# Antibody side chains at an arginine-rich site on a DUF982 protein

An arginine in a loop of the target faced both kinds of charge on the starting antibody: it formed a salt bridge with a light-chain glutamate and lay close to a heavy-chain arginine. The target was a DUF982 domain-containing protein from Phyllobacteriaceae, and the binder was an antibody Fv.

Target sequence: MDRLQFFSPVRVSLGSGHPVQEIDSVAEATVFLRNWPVGRRGPVYLCAVNCCAAAMNGQMSAEEVRKSFSSFARITGLLRDRAQSPISRDAYGGALPNRPASESQ

Starting design: VH: QVQLVQSGAEVKKPGSSVKVSCKASGYTFTDYDISWVRQAPGQGLEYLGIISPLEGQTNYNEKFKGRVTITADKSTSTAYMELSSLRSEDTAVYYCARDPRSYGSLEPGDDVWGQGTMVTVSS VL: DVVMTQSPLSLPVTLGQPASISCRSSQSSLLYLLFMNLYWFQQRPGQSPRRLIYEASNRDSGVPDRFSGSGSGTDFTLKISRVEAEDVGVYYCMQEFLPTYTFGQGTKLEIK

Modelled complex:
């Protein structure tokens, strides 16, 4: 129970040329937020961080964190509803034809 | 190698402005924030502000809000700090520094500082 | 406004002896238990600052293990287990506070 899993992942990308990442736990969200640029740490970032902390203290559910992190991702322009380019992106955006699918390289 | 190279020393009169440049090389400029810090002679470090070059977002130390402007030019991989309405108290060495966090990275990057730019404000 | 207060401001130390520098913030950081958002910097005479410790206790690459950081909440400490001649300089704590960072006033370490 140490990771506090999300019911469904939050899919994020840093922009063109960056792979889609699936964030599916409070732990993964915390790592993402720790590495988020200080120049962009505004109120919505702070809310997401506080929700992660509350969940690790047993005071908030993983689903409530997922919602807060999703709001952060949406407001900062990271949110991606669907994977996919025609090539595996991880791969670049980036190319595996057969799975249009997620993930990537 | 990762490097920040700043513009040369400047002498300014009170009431004027100064714009210091910080050219980055050896890494993807838009992946890291650039901070600006100053140090008056014999004094400690004082934080001015930070820019995220990807979209140009900034945060400033409230003490300097209204007088400091930090910008970035992605095409030249150069950050700028402009301080207006200069006073003698603004005499200092001005540093740029790359924030070690990279967007989406699990590991911090290297701590990298420019060489400093002496700005002297005298009448 | 957050104030970071260092103690002592001047620290003469005999070569080979331990040194300890205290840093106290005037309020808790909002990035509290997840990130331990305090940093230590060293500035040798005539040089740009260099980060030694990030997130309260993690040594940066190339920093000798005689340097250690500790603390939580509002009270933080940098320790040098055995001071060497190359350690002369000014040491600063810094903490993340929205929207930027705040430095302590610095501690000048000298060999006596």

Every structure and outcome here was computed, and none was measured in a laboratory. Residues are numbered sequentially along each chain, without an antibody numbering scheme.

That arginine, target R41, belonged to a loop running from W36 to G42 between helical stretches. The heavy chain mainly met this loop, while light-chain CDR-L1 lay against the helices and CDR-L3 reached target V38, R41 and L46. Each trial mutated the running best, initially the starting design, and only improvements were carried forward.

## Trial 1: light-chain E96->A + L98->I

Light-chain E96->A + L98->I was flagged for a predicted loss of affinity. In CDR-L3, E96 had made the salt bridge to target R41, and L98 had rested against target R41 and L46. Alanine removed the charge, and isoleucine moved a branch nearer the backbone. The variant could not be placed reliably on the target, and neither mutation could be singled out.

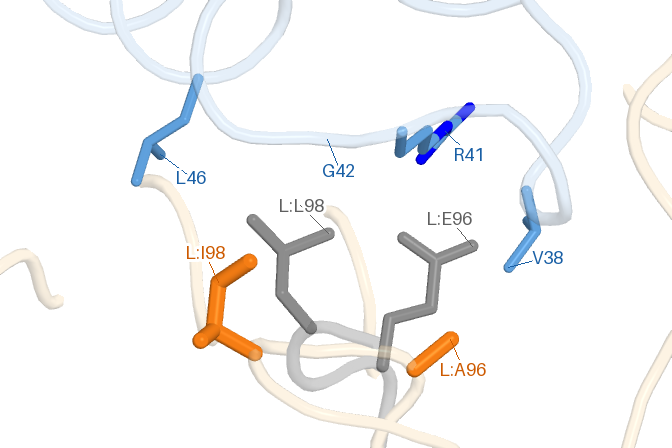
Light-chain E96->A + L98->I laid onto the earlier pose near target V38, R41 and L46, with old side chains gray, new ones orange and target residues blue. Only one of the repeated predictions is pictured each time, with dashes for its possible hydrogen bonds; the text counts only contacts that most of the models share.

## Trial 2: heavy-chain L54->E

Think of heavy-chain L54->E as a neutral mutation for predicted binding. The CDR-H2 leucine had only grazed target R40, and glutamate found no lasting contact despite its complementary charge. The position probably lay too far toward the edge to matter much. Leucine stayed.

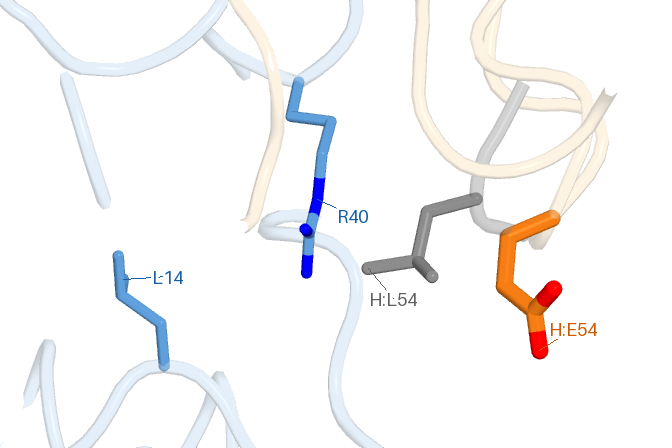
Heavy-chain L54->E with target L14 and R40.

## Trial 3: heavy-chain E55->N + light-chain L31->M

The heavy-chain E55->N + light-chain L31->M variant was one to drop, as it was predicted to bind worse. E55 in CDR-H2 had brushed target R40, while L31 in CDR-L1 had leaned on target V49. Losing a negative charge or reshaping a hydrophobic contact could each have hurt, but there was no dependable pose to examine.

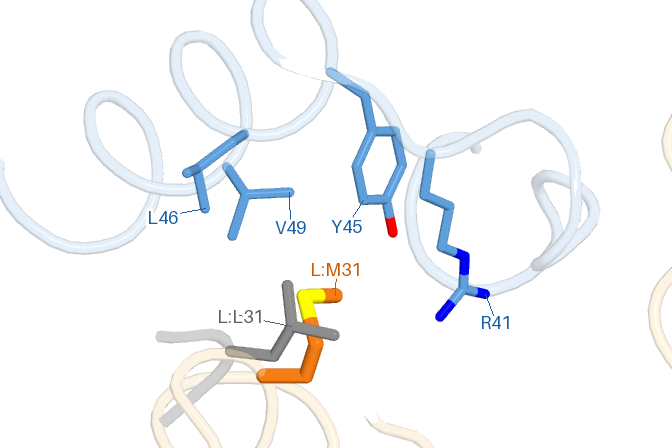
Light-chain L31->M with target Y45, L46 and V49.

## Trial 4: heavy-chain G104->Y

The binder bearing heavy-chain G104->Y outperformed the running best in predicted binding. Glycine in CDR-H3 had scarcely reached target L14 and Q21. Tyrosine lay against target H18, and heavy-chain L106 gained contact with target N35. The aromatic ring plausibly covered surface that glycine, lacking a side chain, had left open. The mutation was carried forward.

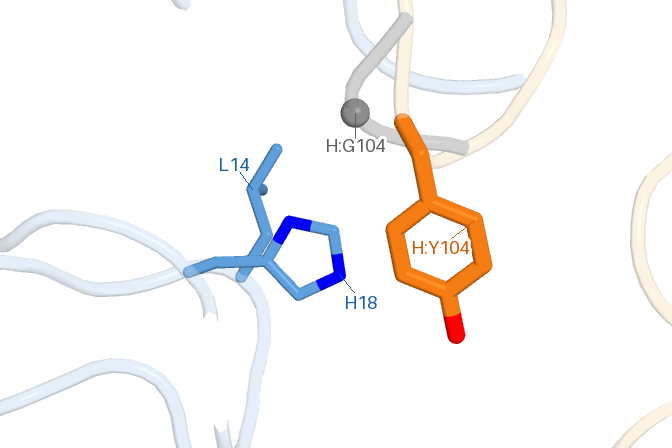
Heavy-chain G104->Y near target L14 and H18, with the old binder laid onto the new pose.

## Trial 5: heavy-chain S52->D

Adding heavy-chain S52->D was predicted to make binding weaker. Serine in CDR-H2 had fitted against target G39 and R40. Aspartate formed a salt bridge with that arginine but gave up the glycine contact. A small, neutral side chain may have suited this close approach better, since an ion pair does not always repay the cost of stripping water from its charges.

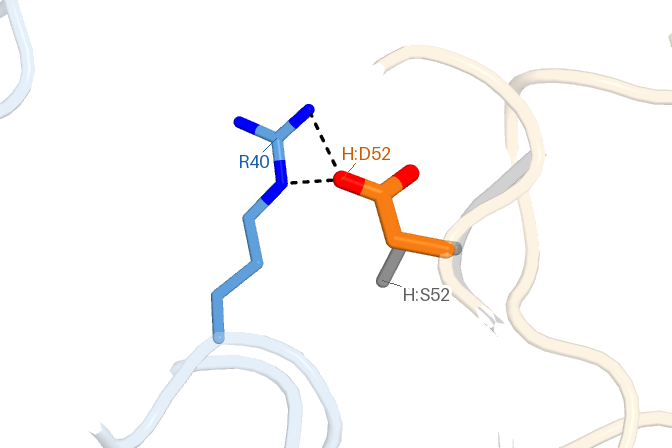
Heavy-chain S52->D beside target R40, with the old binder laid onto the new pose.

## Trial 6: heavy-chain Y103->R

Once heavy-chain Y103->R was in place, the binder was expected to hold the target more loosely. The CDR-H3 tyrosine had lain against target P37 and R40. Arginine kept the proline contact but brought a positive charge near target R40. Although other contacts formed, heavy-chain R101 lost its hydrogen bond to the backbone of target R34, and heavy-chain L106 left target N35. In this setting, the repulsion may have gone uncompensated.

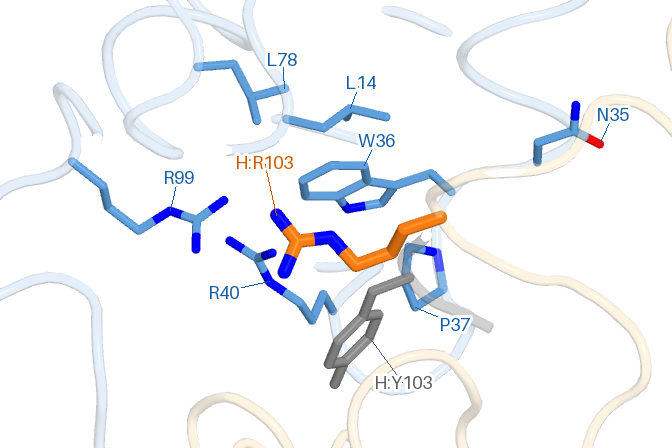
Heavy-chain Y103->R with target L14, W36, P37 and R40.

## Trial 7: heavy-chain I50->Y

Heavy-chain I50->Y drew a flag for a large loss of predicted affinity. Isoleucine in CDR-H2 had sat against target V38 and G39, where the loop offered a small hydrophobic side chain and bare backbone. The tyrosine variant had no trustworthy pose. Its longer, rigid ring was probably too bulky for that space.

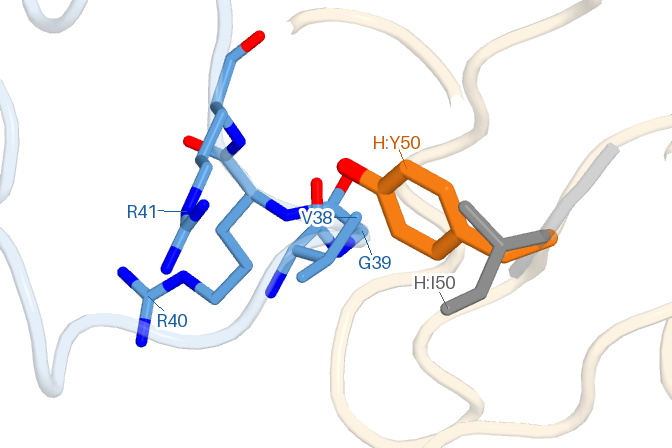
Heavy-chain I50->Y laid onto the earlier pose beside target V38, G39, R40 and R41.

## Trial 8: light-chain M36->D + E96->I

Think of light-chain M36->D + E96->I as a severe downgrade to modelled binding. M36 in CDR-L1 had made only glancing contact with target R34, and E96 had paired with target R41. One mutation put a charge in place of a hydrophobic side chain, and the other did the reverse. The binding geometry became uncertain, and their separate effects remained unknown.

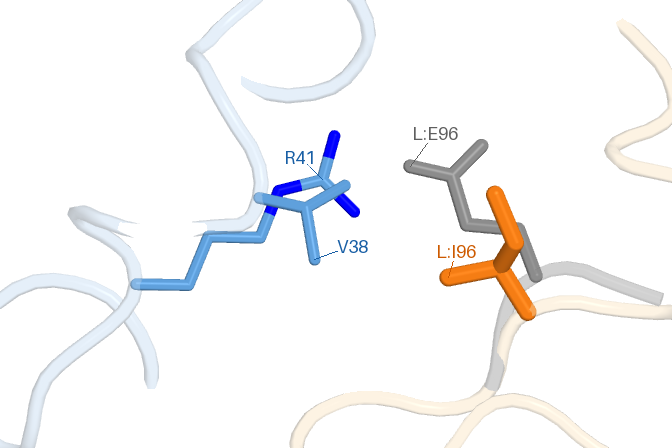
Light-chain E96->I laid onto the earlier pose near target V38 and R41.

## Trial 9: light-chain F35->D

The light-chain F35->D variant was a discard, with poorer predicted binding. This CDR-L1 phenylalanine had spanned target T30, L33, R34 and V49 on the helices, whereas aspartate held no consistent contact. The patch apparently favored a broad nonpolar surface over a short acid, even with an arginine nearby.

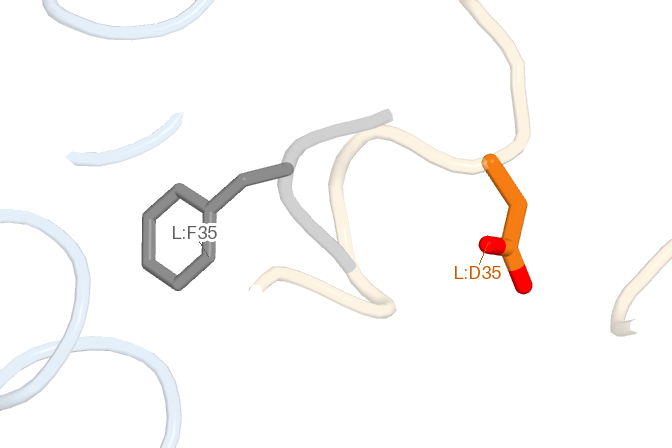
Light-chain F35->D, with the old binder laid onto the new pose and no target residue near enough to draw.

## Trial 10: heavy-chain Q57->N

The binder bearing heavy-chain Q57->N underperformed the running best in the prediction. The CDR-H2 amide became one carbon shorter but still touched target R40. Elsewhere, heavy-chain E55 gained a salt bridge to that arginine, while heavy-chain Y103 lost contact with it and heavy-chain L106 parted from target N35. These mixed changes did not clearly explain the decline.

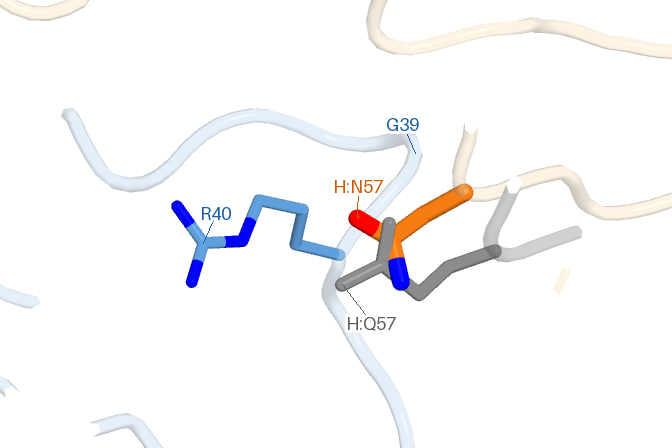
Heavy-chain Q57->N with target G39 and R40.

## Trial 11: heavy-chain D33->A + light-chain L31->M

Adding heavy-chain D33->A + light-chain L31->M was expected to weaken binding. D33 in CDR-H1 had hydrogen-bonded to the backbone of target G39, and light-chain L31 had met target A53 in the running best. Neither replacement kept a stable contact, and heavy-chain R101 lost its bond to the backbone of target R34. Either mutation could have been responsible.

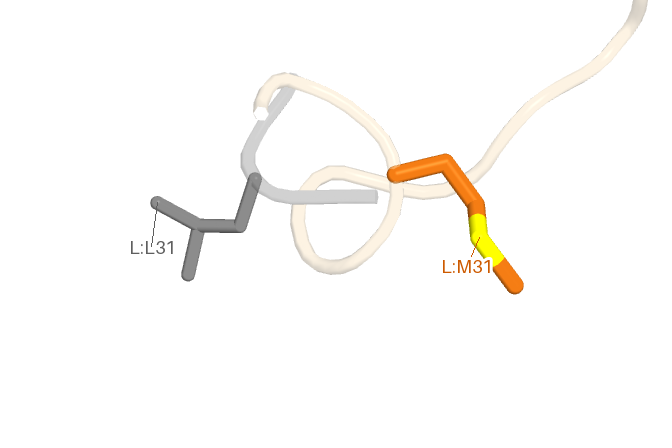
Light-chain L31->M, with the old binder laid onto the new pose and no target residue within drawing range.

## Trial 12: heavy-chain S52->I + T58->N

Once heavy-chain S52->I + T58->N was introduced, the binder was predicted to bind more loosely. In CDR-H2, S52 had nestled against target G39 and R40, while T58 had only skimmed that glycine. Crowding by isoleucine would fit the earlier preference for serine over aspartate, but the paired mutation and an unresolved pose left that unproven.

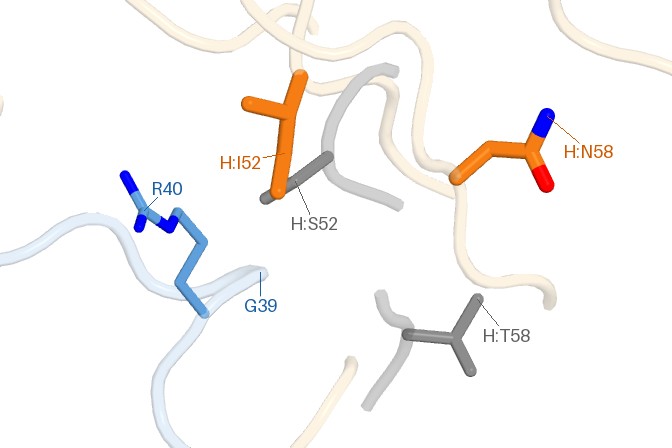
Heavy-chain S52->I + T58->N with target G39 and R40.

## Trial 13: heavy-chain R101->D

The flag on heavy-chain R101->D was a predicted affinity loss. The CDR-H3 arginine had bonded to the backbone of target R34 and touched target N35, despite lying near positively charged target R41. Aspartate instead formed a salt bridge with target R34, and the pose shifted, trading several contacts. Arginine's reach may have been worth more than relief from repulsion.

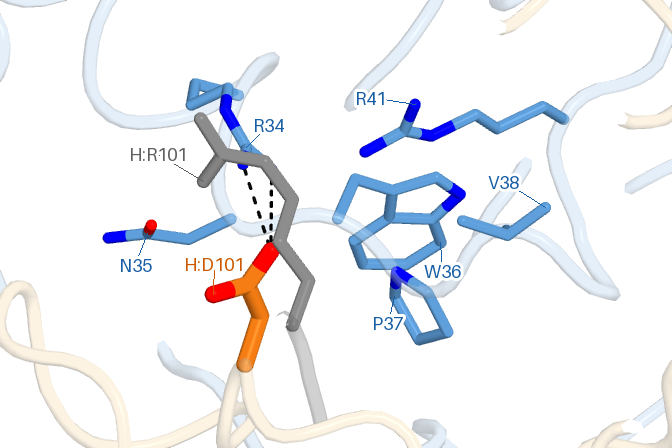
Heavy-chain R101->D with target R34, N35, P37 and R41.

## Trial 14: light-chain L98->G

Think of light-chain L98->G as a downgrade to predicted binding. Leucine in CDR-L3 had covered target R41 and L46, which glycine hardly reached. Light-chain L31 regained contact with target V49, but that apparently did not make up for the missing nonpolar bulk. Glycine may also have loosened the loop.

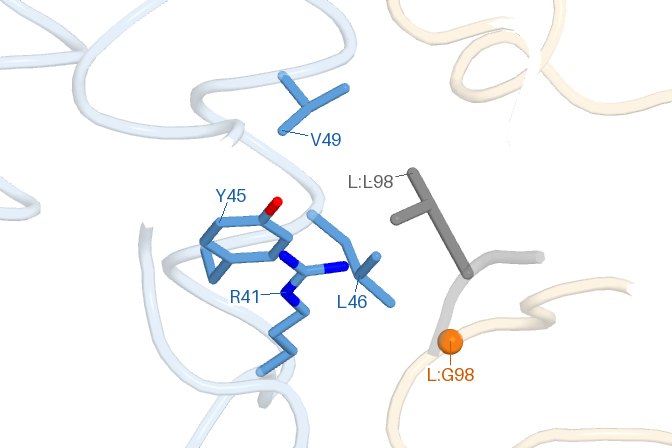
Light-chain L98->G with target R41, Y45, L46 and V49.

## Trial 15: light-chain Y32->F + E96->T

The light-chain Y32->F + E96->T variant was dropped, with far worse predicted binding. Y32 in CDR-L1, at the fringe of target N50, lost its hydroxyl, while position 96 lost the charge that had paired with target R41. No reliable complex emerged, so the damage could have come from either mutation or their combination.

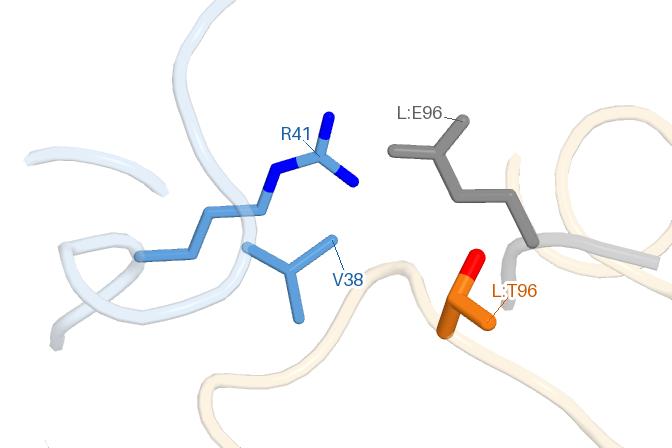
Light-chain E96->T with target V38 and R41.

## Trial 16: light-chain P99->T

The binder bearing light-chain P99->T far outperformed the running best in predicted binding. Proline in CDR-L3 had made marginal contact with target V38 and R41. Threonine settled against target R41 and L46, and the backbone of light-chain L98 gained a hydrogen bond to that arginine, although heavy-chain N59 lost one to target G39. Removing proline's constraint probably let the loop fit more closely. The mutation was carried forward.

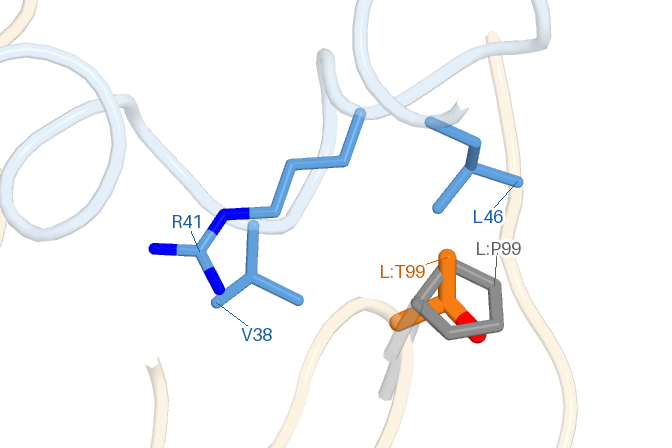
Light-chain P99->T with target V38, R41 and L46.

## Trial 17: light-chain E96->T

Adding light-chain E96->T left predicted binding about the same. Glutamate had touched target V38 and formed a salt bridge with target R41, whereas threonine made no persistent contact. The bridge thus appeared dispensable here, perhaps because light-chain L98 and T99 now held the arginine. This cautioned against blaming the earlier paired losses on position 96 alone. Glutamate stayed.

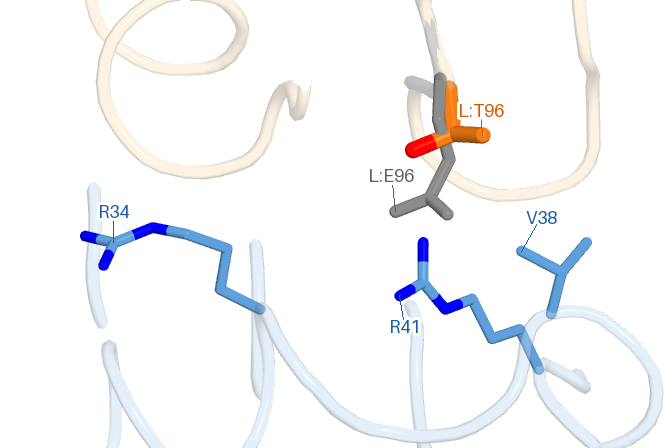
Light-chain E96->T with target R34, V38 and R41.

## Trial 18: heavy-chain Y103->R + light-chain N37->Q

Once heavy-chain Y103->R + light-chain N37->Q was in place, the binder was predicted to bind more tightly. Where tyrosine had met target P37 and R40, arginine lay along target W36 and R40 and hydrogen-bonded to the backbones of target L14 and T76, possibly offsetting the nearby like charge. In CDR-L1, asparagine had hydrogen-bonded to target R34, and the longer glutamine both rested against that residue and bonded to its backbone.

The same arginine had lowered predicted binding in trial 6, but light-chain T99 and Q37 were both absent then, so neither new mutation could take sole credit. Both were kept.

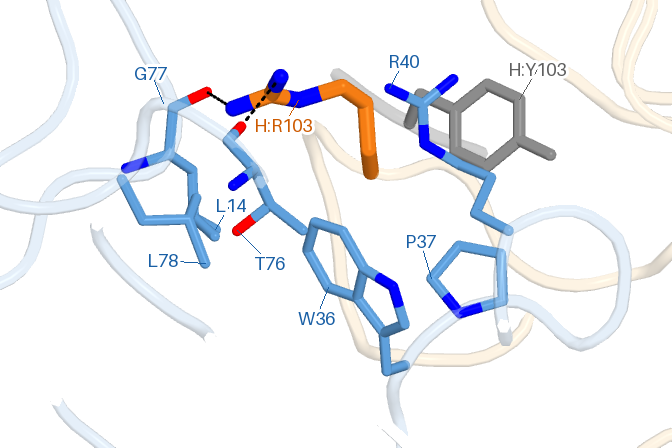
Heavy-chain Y103->R with target L14, W36, R40 and T76.

## What the target favored

The best design overall combined heavy-chain Y103->R + G104->Y with light-chain N37->Q + P99->T. It had a confidently modelled interface and was predicted to bind far better than the start.

Final design: VH: QVQLVQSGAEVKKPGSSVKVSCKASGYTFTDYDISWVRQAPGQGLEYLGIISPLEGQTNYNEKFKGRVTITADKSTSTAYMELSSLRSEDTAVYYCARDPRSRYSLEPGDDVWGQGTMVTVSS VL: DVVMTQSPLSLPVTLGQPASISCRSSQSSLLYLLFMQLYWFQQRPGQSPRRLIYEASNRDSGVPDRFSGSGSGTDFTLKISRVEAEDVGVYYCMQEFLTTYTFGQGTKLEIK

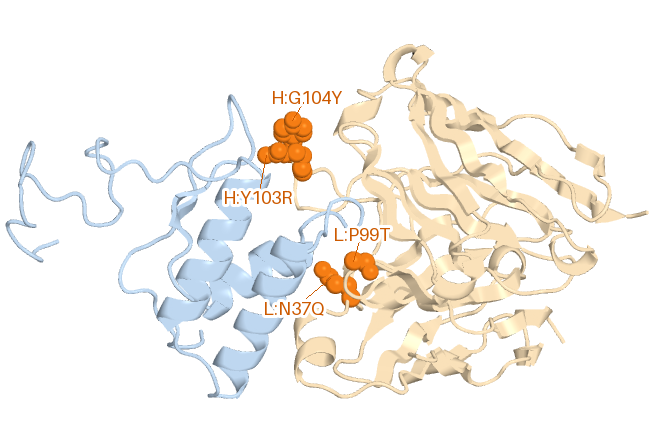
The final complex, with the target pale blue, the binder pale orange and side chains that differ from the start as orange spheres.

Along target V38 to R40, the predictions favored a close fit from the heavy chain: aliphatic I50, small neutral S52 and the longer amide of Q57, with D33 bonding to the target backbone. In CDR-H3 they favored arginine at 101 and an aromatic ring at 104. Arginine at heavy-chain 103 depended on context, appearing in an improved design only when it found backbone partners.

On the target's helices, the predictions favored nonpolar cover from light-chain F35, accompanied by L31 and L34, while light-chain Q37 supplied a hydrogen bond at target R34. Around target R41 and L46, they favored light-chain leucine at 98 and threonine over proline at 99. With those present, the salt bridge from light-chain E96 was optional.

The changes to avoid were a bulky ring at heavy-chain 50, loss of hydrophobic bulk at light-chain 35 or 98, and acids placed merely because a target arginine was near. Aspartates at heavy-chain 52 and 101 each made a salt bridge and still lowered predicted binding. For all the site's positive charge, the predictions favored fitted shapes and backbone hydrogen bonds over added negative charge.